# Side-chain chemistry at a minibinder interface with a Myroides DUF4402 protein

A surface that mixes exposed strands, small polar groups, acidic loops and scattered hydrophobic side chains poses a chemical problem: a binder must cover the nonpolar patches while leaving polar groups with either water or a new partner. Here a 69-residue helical minibinder faces such a site on a DUF4402 domain-containing protein from Myroides. All structures and binding effects below are computed predictions, not experimental findings.

Target sequence: MKPIILFLFLVLSSAFARAQQSADSLLKIVLTPIQSIKVNAAQHEVNLEFDSTLDYTHGVISSQEDHLEVMSSQMYEVRVGASTDLTNQHESIDLNLINLTPSLGSIGEPRENINLSEVQLSLSDTHMIRSEQGDVKRSYNIDYKMEADNQLMNKTQGEYNTIITYTILSL

Starting binder sequence: NPEIDALEAAARAATDEEGFEAVFRRLYDASQRESDIELRRRLYRIFSKLQKAAREYRRRERARGGGRR

Predicted starting complex, target first:
Amino acid sequence: MKPIILFLFLVLSSAFARAQQSADSLLKIVLTPIQSIKVNAAQHEVNLEFDSTLDYTHGVISSQEDHLEVMSSQMYEVRVGASTDLTNQHESIDLNLINLTPSLGSIGEPRENINLSEVQLSLSDTHMIRSEQGDVKRSYNIDYKMEADNQLMNKTQGEYNTIITYTILSL
Amino acid sequence: NPEIDALEAAARAATDEEGFEAVFRRLYDASQRESDIELRRRLYRIFSKLQKAAREYRRRERARGGGRR
């Protein structure tokens, strides 16, 4: 083989050895806002029973562990309100005897940017929980406390009911 | 918290109506004074458990009284 032909072949081969091809694709990621709140299905009914002199003297408390479960892709607020005063269709008991105390539940790591407020129950939605950050899954405990009060004296015995609604709002 | 630990122990030790009343009064007073929401939550849990124990005790006493009639 002639030396000049070998040299030309080596030069041409080296040019092709560095050739490369590329192609591009657009990656698109779409983040959609998601919010949800639910009440623990085992706790959809909360009972505050006055069945002794101690209850009428000191009030009653029902502690609902992991009562609320939230998911939010955004900073969020939870509000709470009742549909009516406590009623048996004839008489009523003021909602203001009921106080709700939130605390961090067992789901989700503790963090400092959650604000928890005690709420005196009312017909108006009232701020209870504010989180400065979203949560993939987080639970909250709610303690339901009903105060002893003279208003309860001489009421017709039996059940007085209302519906409590928890609402999650993005911030 | 030594006060709350003592209240929890007292609640576990209560076995009759007089004992329940004494501990309920202490729990109520402590909860009214406590400004820390997490500590108040602990007090409420103890209170709620004590209420369940007291209700169970009364149920048993009624069954014993009704069974003796």
């Amino acid at each position: 083989m002639k030396p000049i032909i070998l040299f030309l072949f080596l030069v041409l081969s080296s040019a092709f050895a560095r050739a490369q091809q590329s192609a591009d694709s657009l990656l698109k990621i779409v983040l959609t806002p998601i919010q949800s709140i639910k009440v623990n299905a085992a706790q959809h009914e909360v009972n505050l029973e006055f069945d002794s002199t101690l209850d009428y003297t000191h009030g009653v408390i029902s502690s609902q562990e992991d009562h609320l479960e939230v998911m939010s892709s955004q900073m969020y607020e939870v509000r709470v309100g009742a549909s009516t005063d406590l009623t048996n269709q004839h008489e009523s008991i003021d909602l203001n005897l009921i106080n709700l105390t939130p605390s961090l539940g067992s789901i989700g790591e503790p963090r400092e940017n959650i604000n928890l407020s005690e709420v005196q129950l009312s017909l108006s939605d009232t701020h209870m929980i504010r989180s400065e950050q979203g949560d993939v899954k987080r639970s909250y405990n709610i303690d339901y406390k009903m105060e002893a009060d003279n208003q309860l004296m001489n009421k017709t015995q039996g059940e007085y009911n209302t519906i409590i609604t928890y609402t999650i709002l993005s911030l | 918290n030594p006060e709350i630990d003592a209240l929890e122990a007292a609640a576990r030790a209560a076995t009759d109506e007089e004992g329940f009343e004494a501990v309920f009064r202490r729990l109520y007073d402590a909860s009214q004074r406590e400004s820390d929401i997490e500590l108040r939550r602990r007090l409420y849990r103890i209170f709620s458990k004590l209420q369940k124990a007291a209700r169970e005790y009364r149920r048993r006493e009624r069954a014993r009284g009704g069974g003796r009639r």

Every mutation is in the binder. Each variant is compared with the reference, the best design so far, beginning with the starting sequence.

## Helices 2 and 3 across the target face

Phe20Met changes a helix 2 residue that only grazes target Leu54. Predicted binding is essentially unchanged, and Phe20 stays. The methionine makes no persistent target contact, suggesting that this position contributes little.

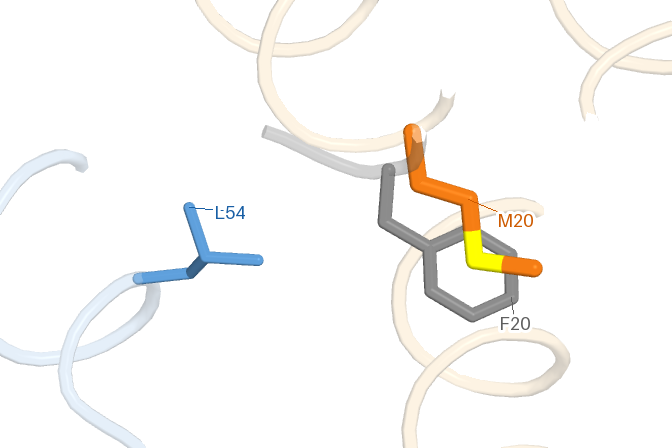
Phe20Met is shown near target Leu54, with the old side chain in gray, the new one in orange and the target residue in blue. Here and below, any dashes link polar atoms that lie close in one sampled model; only those that persist from model to model count as bonds in the text.

On helix 3, Tyr44Trp enlarges a ring that rests against target Ile61, Thr101, Asp143 and Lys145. The variant underperforms in silico. It has no reliable bound pose, so a poor fit of the larger indole is only a plausible explanation.

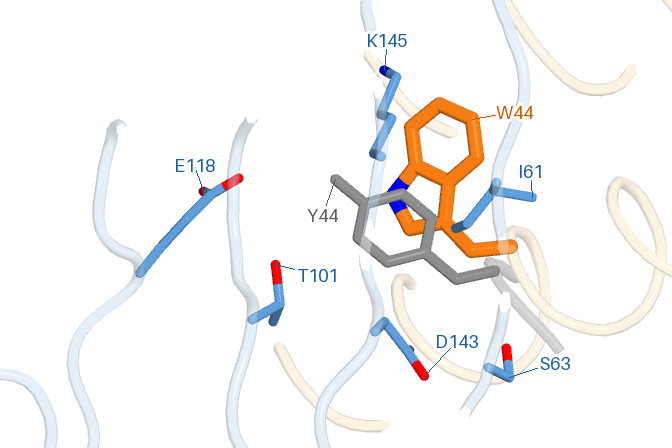
Tyr44Trp is shown with target Ile61, Ser63, Thr101, Glu118, Asp143 and Lys145.

Binder Ser48 lies against target Ile61 and hydrogen-bonds to its backbone. Ser48Ala removes the hydroxyl and performs comparably in silico, leaving the reference in place. Alanine just brushes target Ile61 and Ser63, and binder Tyr44 loses contact with target Asp143. The serine's hydrogen bond apparently offers little net benefit.

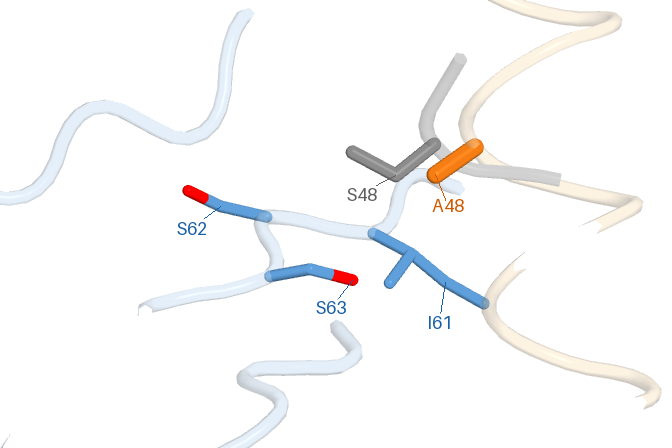
Ser48Ala is shown beside target Ile61, Ser62 and Ser63.

Arg58Tyr replaces a side chain that forms a salt bridge with target Asp51 and a hydrogen bond with target Ser52. The mutation is predicted to impair binding. The complex cannot be modelled with confidence, although loss of positive charge beside an acidic loop is a likely cause.

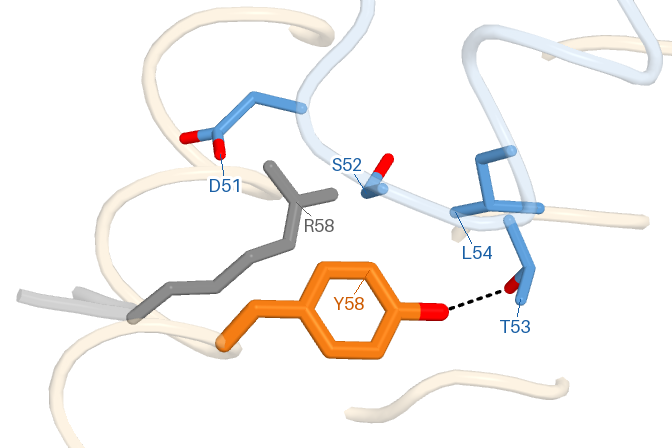
Arg58Tyr is shown with target Asp51, Ser52, Thr53 and Leu54.

Tyr28Phe removes the hydroxyl from a helix 2 residue in light contact with target His58, Lys145 and Glu147. This variant is predicted to bind more weakly, and its placement is uncertain. The hydroxyl may suit these polar neighbours, but such marginal contacts do not readily explain the result.

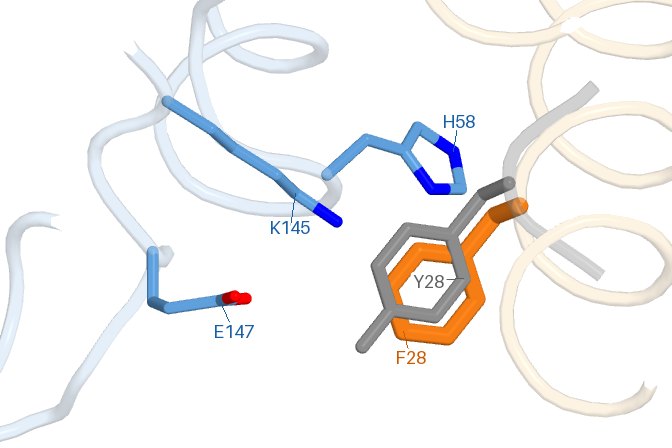
Tyr28Phe is shown near target His58, Lys145 and Glu147.

Arg58Pro again replaces the binder's partner for target Asp51 and Ser52. It underperforms in silico and yields no dependable pose. Proline may distort helix 3, but the loss of arginine's charge and hydrogen bonding would account for both this result and the tyrosine one.

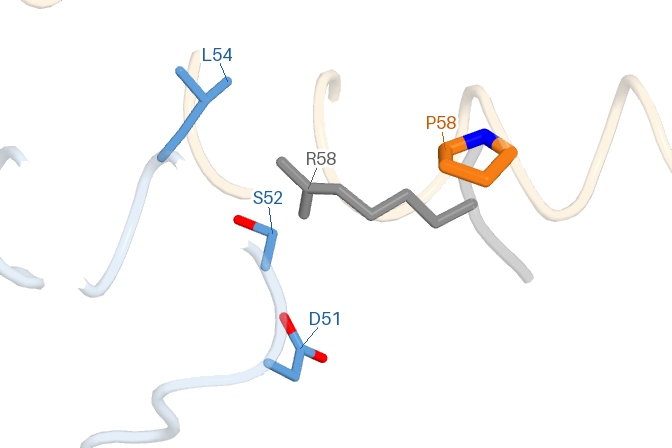
Arg58Pro is shown with target Asp51, Ser52 and Leu54.

## The surfaces around target His58 and Ser103

In helix 2, Arg25Leu puts a compact hydrophobic residue in place of an arginine lying against target His58. The variant outperforms the starting design in silico and becomes the reference. Leu25 meets target Leu54, and binder Ser48 gains contact with target Ser62 and Ser63, including a hydrogen bond to the latter's backbone. Binder Phe47 loses target His58, and binder Arg55 loses its salt bridge to target Asp51. Nonpolar pairing and closer seating on the strand may outweigh these losses.

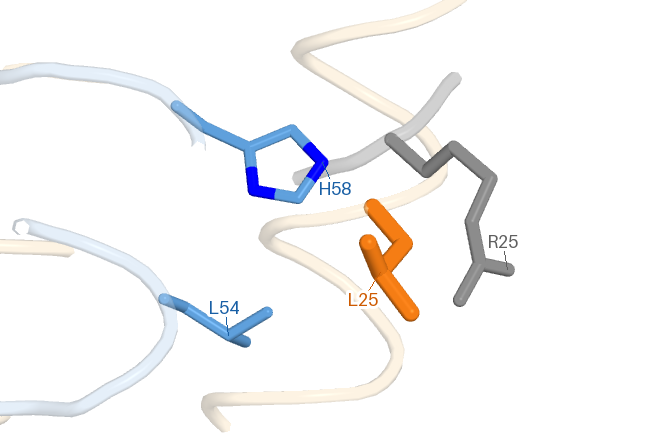
Arg25Leu is shown facing target Leu54 and His58.

Arg41Ala truncates a helix 3 residue that hydrogen-bonds to target Ser103, touches target Asn141 and forms a salt bridge with target Asp143. The variant is predicted to bind far more tightly, making Arg25Leu + Arg41Ala the reference. Alanine scarcely reaches the target, but binder Ile37 gains target Pro102 and Ser117, and binder Glu38 gains target Ser103, although binder Leu25 loses target Leu54. Despite its polar contacts, the bulky arginine may have held the helix away from the strands or been costly to strip of water.

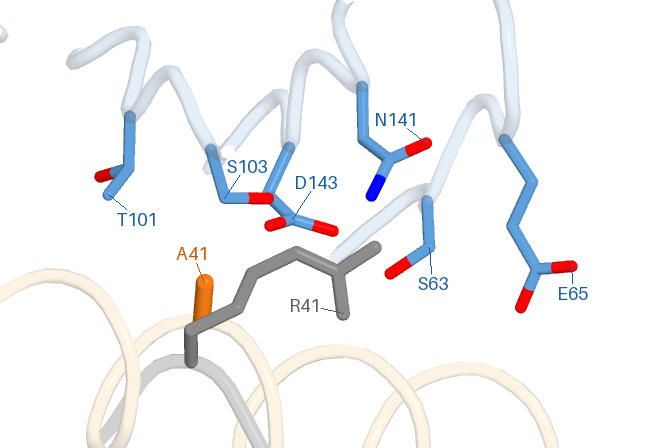
Arg41Ala is shown with target Ser63, Glu65, Thr101, Ser103, Asn141 and Asp143.

Ile37Leu shifts the branch point of a side chain covering target Thr101, Pro102, Leu116 and Ser117. No clear change in binding is predicted, and Ile37 is retained. Leucine contacts target Thr101, Leu116 and Glu118, while binder Glu38 disengages from target Ser103 and Leu104. Either isomer seems to cover this patch adequately.

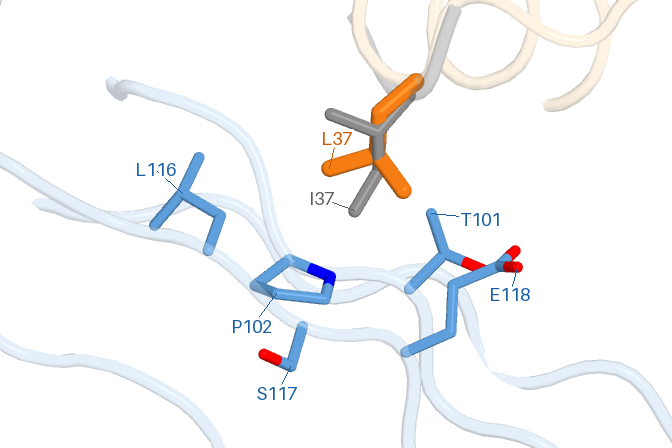
Ile37Leu is shown with target Thr101, Pro102, Leu116, Ser117 and Glu118.

## The target helix and its flanking loop and strand

Binder Arg55 touches target Glu49 and Asp51, engaging the glutamate through a salt bridge and a hydrogen bond to its backbone. Arg55Lys matches the reference in silico and is not adopted. Lysine keeps that hydrogen bond and pairs with target Asp51 and Asp55, while some packing elsewhere is lost. The acidic cluster appears to accept either cation.

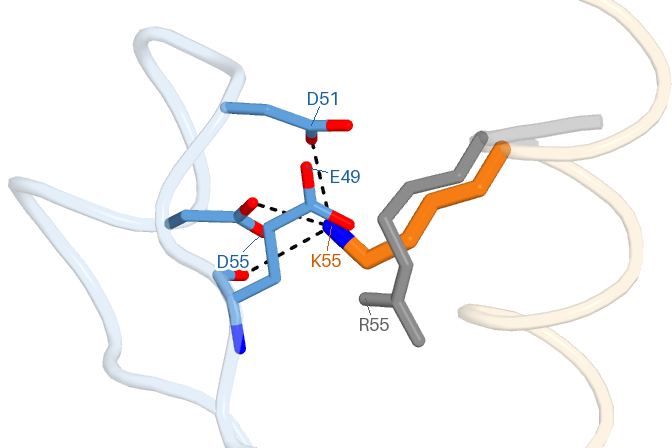
Arg55Lys is shown near target Glu49, Asp51 and Asp55.

Phe24Trp expands a helix 2 ring seated on target Leu54 and His58. Weaker binding is predicted. Tryptophan keeps those neighbours and binder Arg55 regains its salt bridge to target Asp51, but backbone-mediated hydrogen bonds from binder Arg45 to target Ser63 and from binder Ser48 to target Ile61 disappear. The extra bulk may shift how helix 3 sits on the strand.

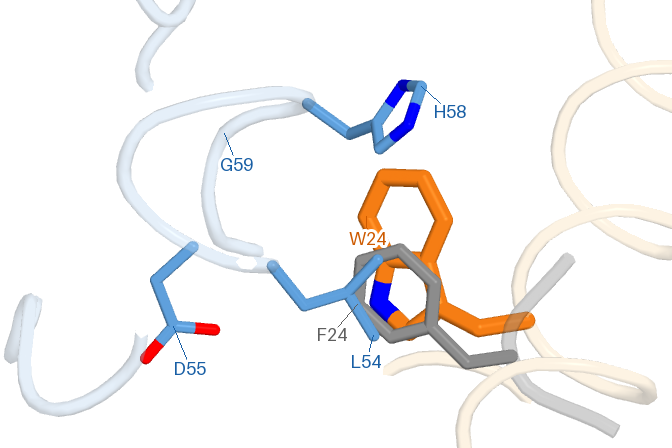
Phe24Trp is shown with target Leu54, Asp55, His58 and Gly59.

Ser48Asp introduces a charge where serine now lies along target Ile61, Ser62 and Ser63, hydrogen-bonding to the strand backbone. The predicted effect is negligible, so Ser48 remains. Aspartate touches target Ser62 and Ser63 without those bonds, and binder Arg45 and Gln51 also lose hydrogen bonds. A new salt bridge from binder Arg55 to target Asp55 may compensate, though the alanine variant also suggests that the hydroxyl is dispensable.

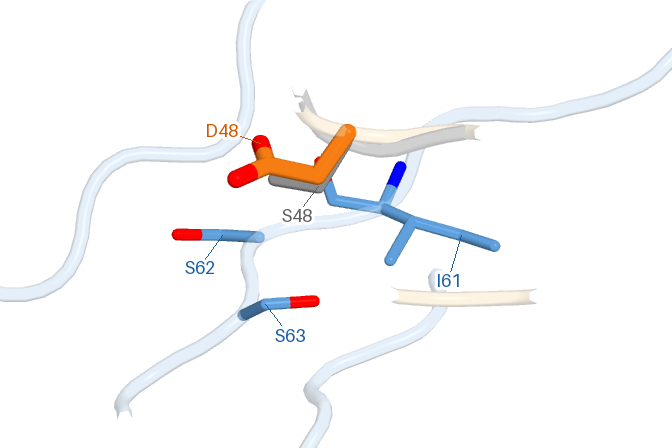
Ser48Asp is shown beside target Ile61, Ser62 and Ser63.

Phe47Met exchanges a rigid helix 3 ring, in contact with target Ile61, for a flexible thioether. It is predicted to improve binding and joins the reference. Methionine still meets target Ile61, and binder Leu25 recovers target Leu54, while the backbone of binder Arg45 loses its bond to target Ser63. The slimmer side chain may let helices 2 and 3 settle better on the target.

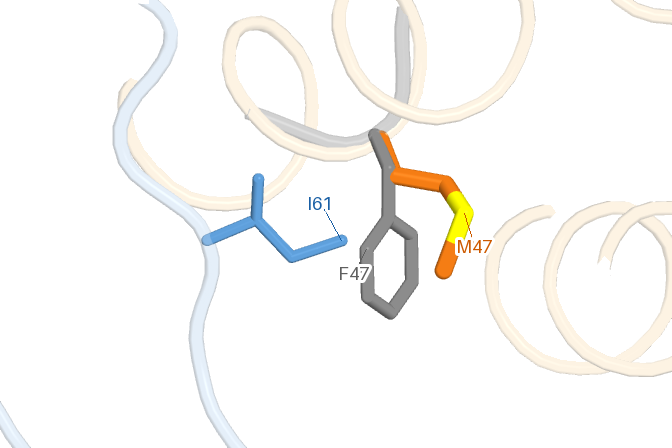
Phe47Met is shown next to target Ile61.

Binder Gln51 rests on target Val60 and hydrogen-bonds to target Asp55 and the backbone of target Gly59 and Ile61. Shortening it in Gln51Ala is predicted to impair binding. Alanine has no lasting target contact, and binder Phe24, Ser48 and Arg58 each lose an interaction. The amide probably anchors the surrounding interface.

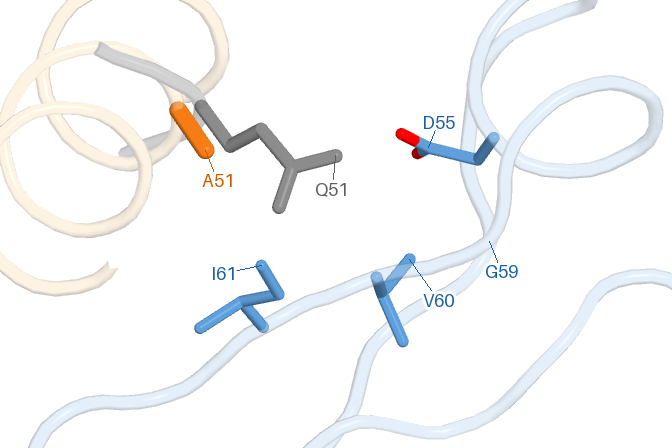
Gln51Ala is shown with target Asp55, Gly59, Val60 and Ile61.

Glu21Asp shortens an acidic helix 2 side chain adjoining target Leu54. Modelled binding is about the same, and Glu21 is kept. Aspartate preserves the contact and binder Arg58 gains target Ser52, so the extra methylene appears unimportant.

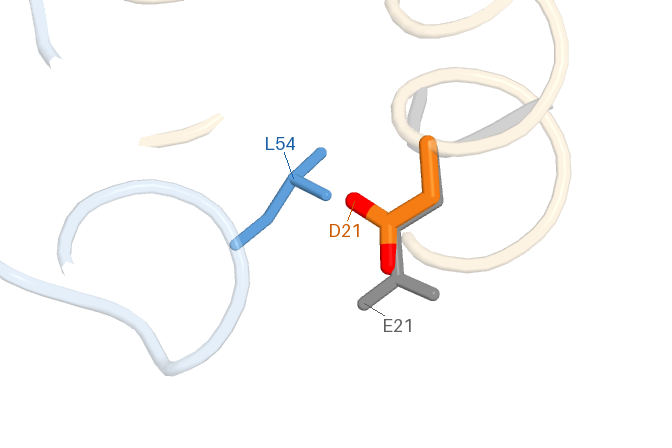
Glu21Asp is shown beside target Leu54.

## Helix 3 and the target's acidic side chains

Tyr44Arg replaces the aromatic residue that spans target Ile61, Thr101, Asp143 and Lys145 and whose backbone bonds to target Ser63. The variant underperforms markedly in silico. Arginine retains target Ile61, hydrogen-bonds to target Thr101 and pairs with target Glu118, but no longer covers target Asp143 or Lys145. Together with the tryptophan result, this suggests that tyrosine's shape matters more than an added salt bridge.

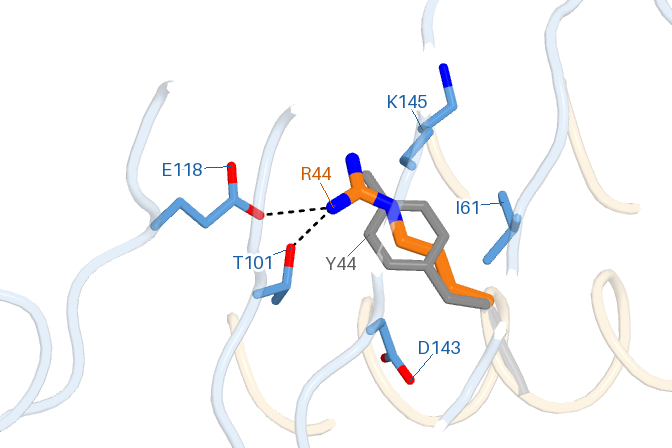
Tyr44Arg is shown with target Ile61, Thr101, Glu118, Asp143 and Lys145.

Arg58Glu reverses the charge of a residue that now forms salt bridges with target Asp51 and Asp55 and bonds to the former's backbone. The variant is predicted to bind far more weakly. Glutamate finds no stable partner and is probably repelled by the aspartates, consistent with the cost of both uncharged replacements here.

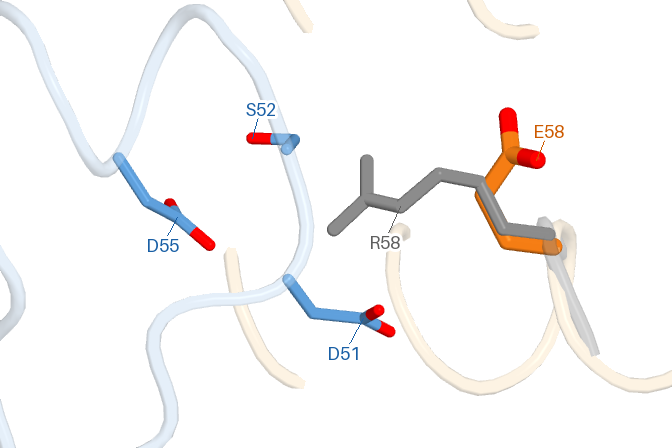
Arg58Glu is shown near target Asp51, Ser52 and Asp55.

Arg45Met removes the charge from a side chain lying across target Ser63 and Glu65. It performs on a par with the reference in silico, and Arg45 stays. Methionine keeps the same neighbours, suggesting that a long uncharged side chain suffices.

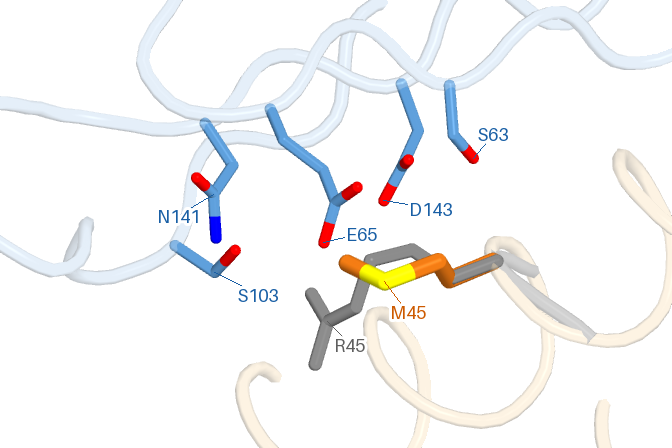
Arg45Met is shown with target Ser63, Glu65, Ser103, Asn141 and Asp143.

## The whole interface

The best design is Arg25Leu + Arg41Ala + Phe47Met. Its interface is modelled with confidence, and it is predicted to bind far more tightly than the starting design.

Final binder sequence: NPEIDALEAAARAATDEEGFEAVFLRLYDASQRESDIELRARLYRIMSKLQKAAREYRRRERARGGGRR

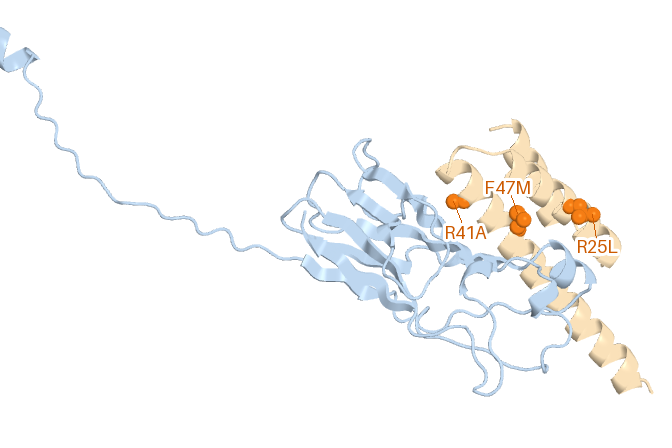
The final complex is shown with the target in pale blue, the binder in pale orange and the side chains that differ from the start as orange spheres.

The predictions favor a binder anchored through helix 3, with Tyr44 lying across the target strands, the Gln51 amide bonded to exposed target backbone, and a positive Arg58 facing target Asp51 and Asp55. Around these anchors they favor a small residue at binder position 41, flexible methionine at 47 and leucine at 25, with Phe24 and Tyr28 retained against the target helix. Binder positions 20, 21, 37, 45, 48 and 55 tolerate the replacements examined.

The changes to avoid in the binder, according to the predictions, are enlarging the rings at 24 or 44, placing arginine at 41 or 44, removing the Tyr28 hydroxyl or Gln51 amide, and neutralizing or reversing the charge at 58. Overall, they favor positive charge beside the target's acidic loop and a close steric fit over its strands, even at the expense of a salt bridge.